A minibinder against a bacterial DUF4174 domain

A phenylalanine on a beta strand of the target, a bacterial DUF4174 domain-containing protein, lay where both a strand and a helix of a 64-residue minibinder could reach it. All structures and binding outcomes described here were predicted by computer, and none was measured.

Target sequence: MNLIKHENIFSGILLLSFMAIMIPKELQGIELNQYLWKNRIILTFADDEDHPDLIKLKVEMKENNCEILNRDLLHFHFSNDGKTGNETTTNDQSFRILLIGKDGGIKYESNRSVSLIQLFELIDSMPMRQDEMQHDRC

Starting binder: DEELVVPVRDANGNPVARIYRNDEGVITAEIKVDSPLELSREEILELIELALEVLDEYDLEEEQ

That phenylalanine was F76. The binder's third strand paired with the target's strand through backbone hydrogen bonds from binder A29, I31 and V33. The loop and helix that followed covered target F45, F76 and F78. Each trial mutated the best design so far, called the parent sequence.

In trial 1, following P36N, the complex showed greatly impaired predicted binding. The loop proline had rested against target D47, F78, S79 and N80, and with asparagine the binder could not be placed reliably. The rigid ring probably both shaped the loop and supplied a nonpolar surface.

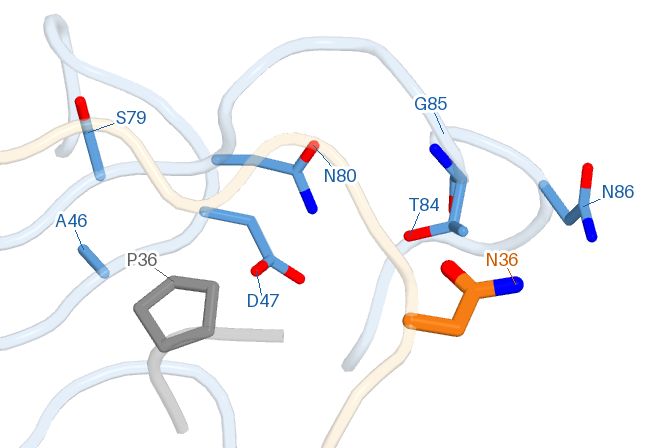
Binder P36N near target D47, S79 and N80, with the old side chain gray, the new one orange and target residues blue. Throughout, dashed lines are the polar contacts of just the one model drawn; the text goes by what most predictions agree on, which may be fewer bonds.

Trial 2 combined A29V, I31K, K32R and L47P and gave a large loss of predicted affinity. No dependable binding mode remained. Binder I31 and L47 had both touched target F78, so a charge beside that ring or a proline in the helix could have been responsible, but no mutation was isolated.

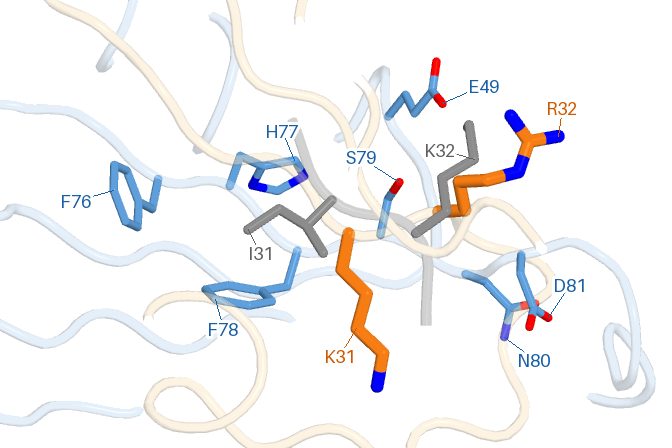
Binder I31K and K32R with target E49, F78 and D81.

In trial 3, L52H was predicted to weaken binding severely. The helix leucine had lain against target Y35 and F76, whereas the histidine variant had no well-defined position. A polar ring seemed a poor match for this aromatic surface.

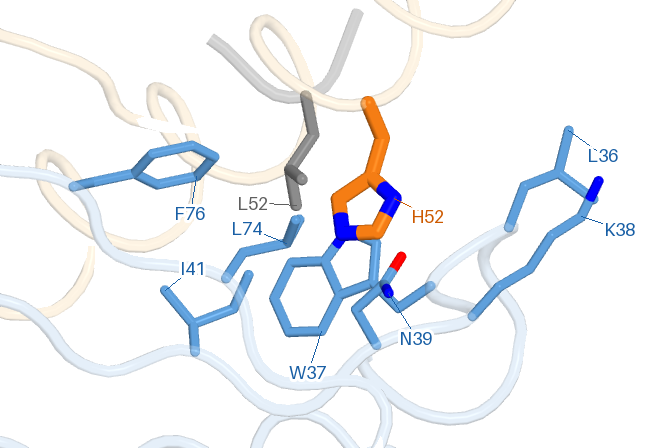
Binder L52H with target W37, I41 and F76.

For L52W, in trial 4, computed affinity fell relative to the parent sequence. The binder shifted, and tryptophan met target L36 and N39 instead of Y35 and F76. Taken with the histidine result, this suggested that leucine's size and shape mattered as well as its hydrophobicity.

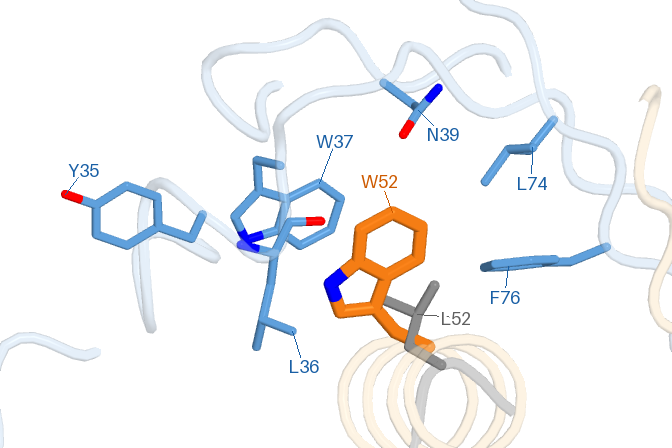
Binder L52W with target Y35, L36, N39 and F76.

Trial 5 examined L55D, and the prediction was sharply reduced binding. This helix leucine had only grazed target L74, yet aspartate left the complex without a reliable arrangement. So slight a contact hardly explained the loss, though a charge near nonpolar groups may have been costly.

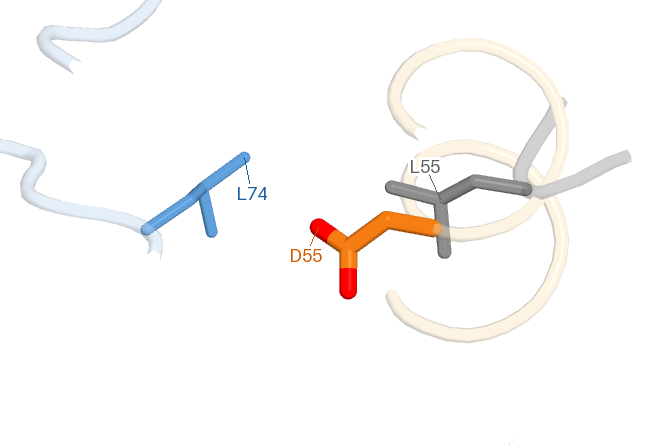
Binder L55D beside target L74.

What A29S did in trial 6 was leave predicted binding about as it was. Serine kept the backbone hydrogen bonds to target H75 and H77 and the contact with F76. Strand pairing uses main-chain atoms, which probably let one small side chain replace another.

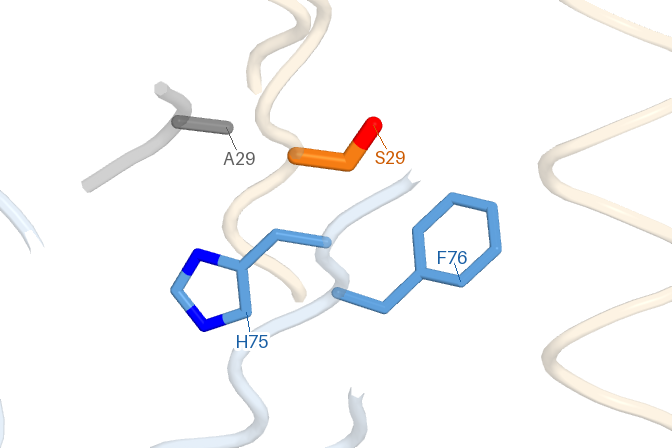
Binder A29S beside target H75 and F76.

Following L37V and I44L in trial 7, modelled binding was badly impaired. Binder L37 had touched target F45, A46, S94 and F95, and binder I44 had also met F45. Both replacements were hydrophobic, yet no trustworthy complex emerged, which pointed to altered shape at one or both positions.

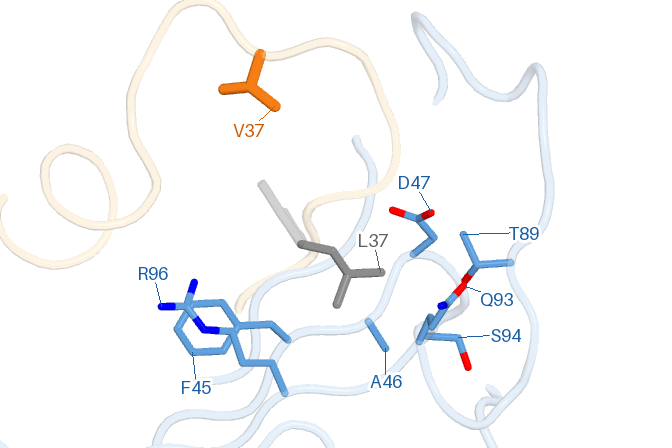
Binder L37V with target F45, A46 and S94.

Trial 8 paired E24L with A29S and gave near parity in predicted affinity. Leucine stayed against target N65, but the backbone hydrogen bond to it and the contact with target K62 disappeared, while serine again preserved the strand pairing. The lost loop contacts appeared dispensable, or were offset by others gained as the binder shifted.

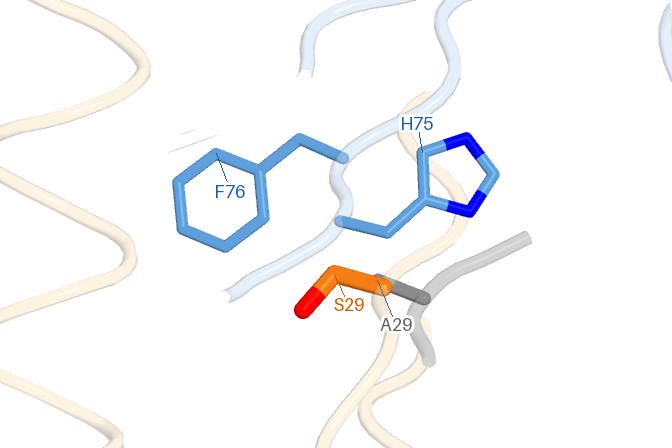
Binder A29S with target H75 and F76.

In trial 9, I44E weakened predicted binding. Glutamate retained the contact with target F45 and even formed a salt bridge with target R96. The ion pair presumably did not repay the cost of drawing a carboxylate out of water and against an aromatic ring.

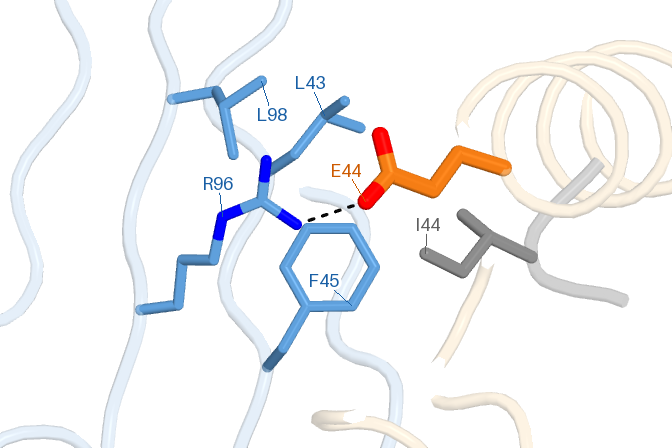
Binder I44E with target F45 and R96.

For L39E, in trial 10, expected affinity fell steeply. The loop leucine had covered target F45 and made a backbone hydrogen bond to target R96, and the variant could not be positioned with any certainty. Charge again seemed unwelcome near F45. The starting binder was still the parent sequence.

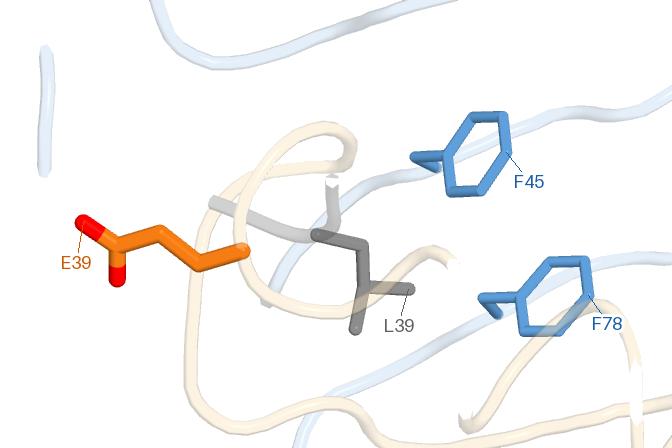
Binder L39E with target F45 and F78.

Trial 11 examined T28S, and the prediction was enhanced binding. Serine touched target H75 as threonine had, but the binder resettled, with its N22 hydrogen-bonding to target N65, its V26 touching N65 and its I31 reaching target F76. Removing a methyl group may have eased this fit, although each new contact had also appeared in variants that brought no gain. T28S was carried forward.

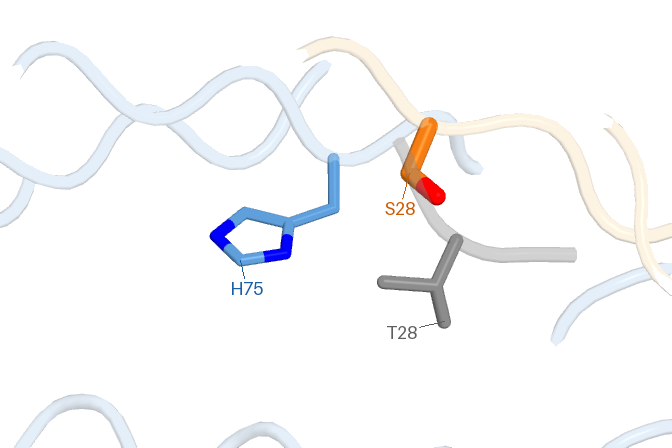
Binder T28S beside target H75.

What D34P did in trial 12 was strengthen predicted binding. The loop aspartate had sat close to another negative charge, target D81. Proline lay against D81 and kept the backbone hydrogen bond to target N80. Relief of repulsion, perhaps with a stiffer loop, was the likely cause, and D34P joined the parent sequence.

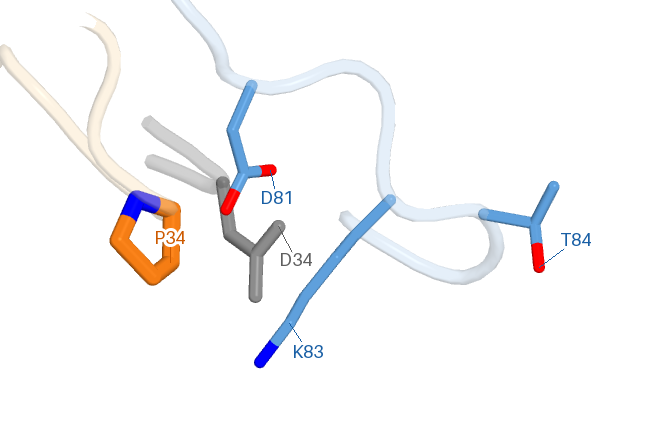
Binder D34P with target D81, K83 and T84.

Following Y58F in trial 13, the complex showed impaired computed binding. Neither residue made a lasting contact with the target. The binder moved, gaining contacts with target W37 and F78 while its L52 left target F76. These mixed changes did not clearly explain the result, and tyrosine stayed.

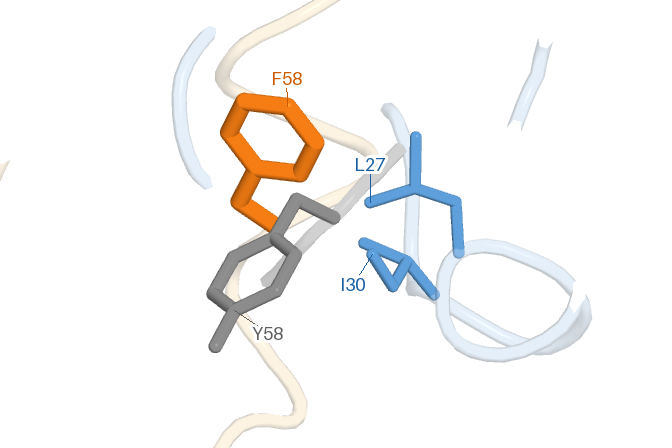
Binder Y58F with target L27 and I30.

Trial 14 combined A29Y, K32R, P36R and A51S and gave a large predicted loss of affinity. Tyrosine preserved the strand pairing, but binder R32 lost the salt bridge to target E49, and binder S51 no longer held target F76. Binder R36 made a backbone hydrogen bond to target N80 in place of proline's broad contact. The result agreed with trial 1, though no single mutation could be blamed, and none was kept.

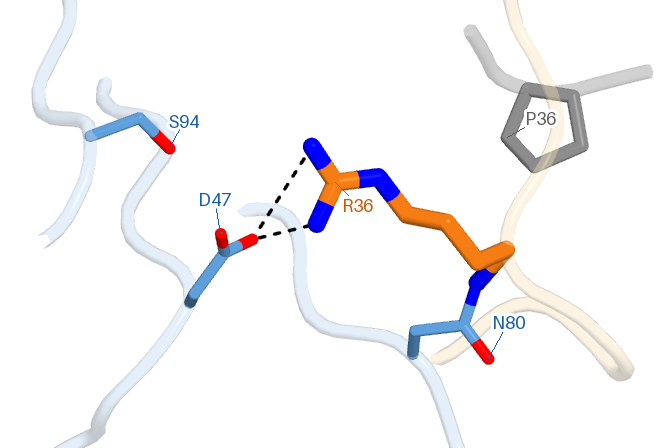
Binder P36R with target D47, N80 and S94.

In trial 15, R41E with L55I strengthened modelled binding. Glutamate largely withdrew from target I106. Isoleucine reached target F76, which binder L55 had not done, while binder L52 lost that ring and binder E61 gained a hydrogen bond to target N39. A better-seated helix end was plausible, but the two effects were not separated. Both mutations were kept.

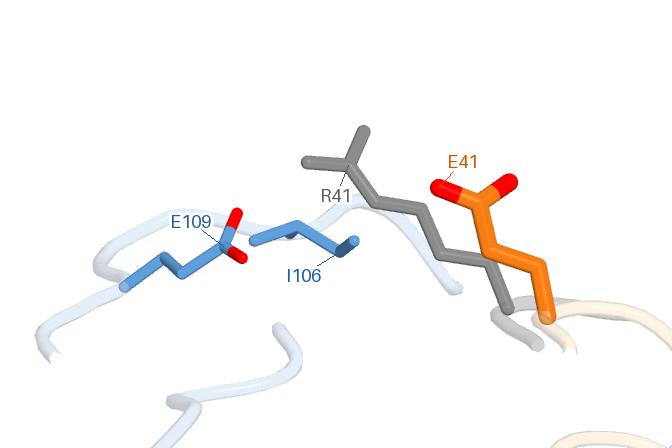
Binder R41E with target I106 and E109.

For P15D with A51F, in trial 16, predicted affinity stayed about level. Binder position 15 had no steady contact before or after, and phenylalanine met target F76 as alanine had. There appeared to be room for the ring without a clear benefit, and neither mutation was retained.

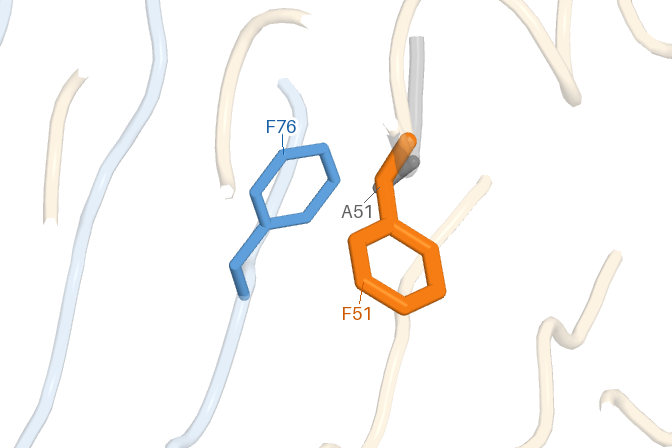
Binder A51F beside target F76.

Trial 17 examined P7E, L37N, E43R and I48V, and the prediction was enhanced binding. Binder positions 7 and 43 did not engage the target, and valine kept isoleucine's contacts with target W37, L43 and F76. Asparagine only brushed the surface around target F45 that leucine had covered. Elsewhere, binder V33, P34 and E41 gained contacts with target F78, N86 and I106, respectively. The contacts did not show which mutation helped, and all four entered the parent sequence.

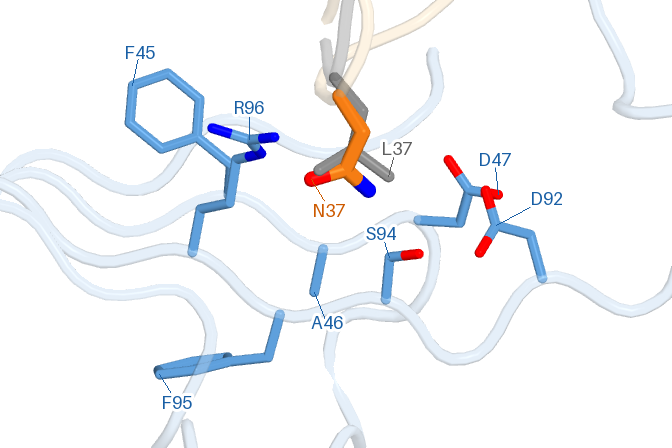
Binder L37N with target F45, D47, S94 and R96.

What S28A did in trial 18 was leave predicted binding essentially unchanged. Alanine scarcely reached target H75, which serine had touched, so the hydroxyl group seemed to contribute little. Serine was retained.

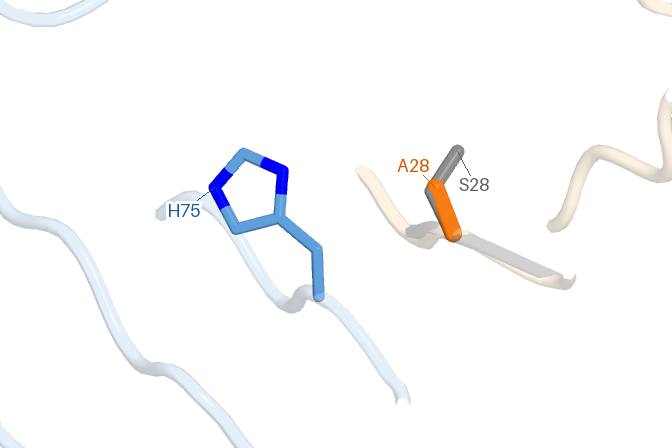
Binder S28A beside target H75.

The best design was that of trial 17, carrying P7E, T28S, D34P, L37N, R41E, E43R, I48V and L55I. It was predicted to bind far better than the starting binder, and its interface was modelled with confidence.

Final binder: DEELVVEVRDANGNPVARIYRNDEGVISAEIKVPSPNELSEERILELVELALEVIDEYDLEEEQ

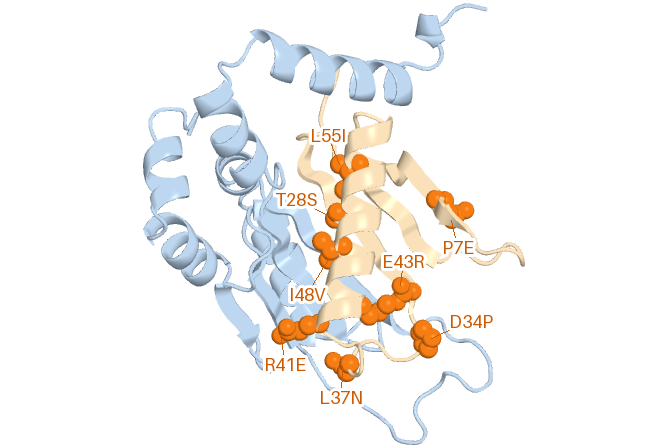
The final complex, with the target pale blue, the binder pale orange and side chains that differ from the start as orange spheres.

The predictions favored a binder that paired a strand with target H75 to D81, through binder positions 29, 31 and 33, and covered target F45, F76 and F78 with nonpolar side chains. That cover came from binder I31, V33, L39, I44, L47, V48, A51, L52 and I55, among others. Serine or alanine suited binder positions 28 and 29, and proline was preferred at 34 and 36. At the rim, binder K32 and D56 formed salt bridges with target E49 and K38, though their value was never tested alone.

The predictions disfavored acidic residues at binder positions 39, 44 and 55, or at 34 beside target D81. They also disfavored histidine or tryptophan in place of binder L52, the loss of P36, and phenylalanine in place of Y58. Beside this target's aromatic rings, a well-fitted aliphatic side chain was expected to serve better than a charged one, even when the charge found a partner.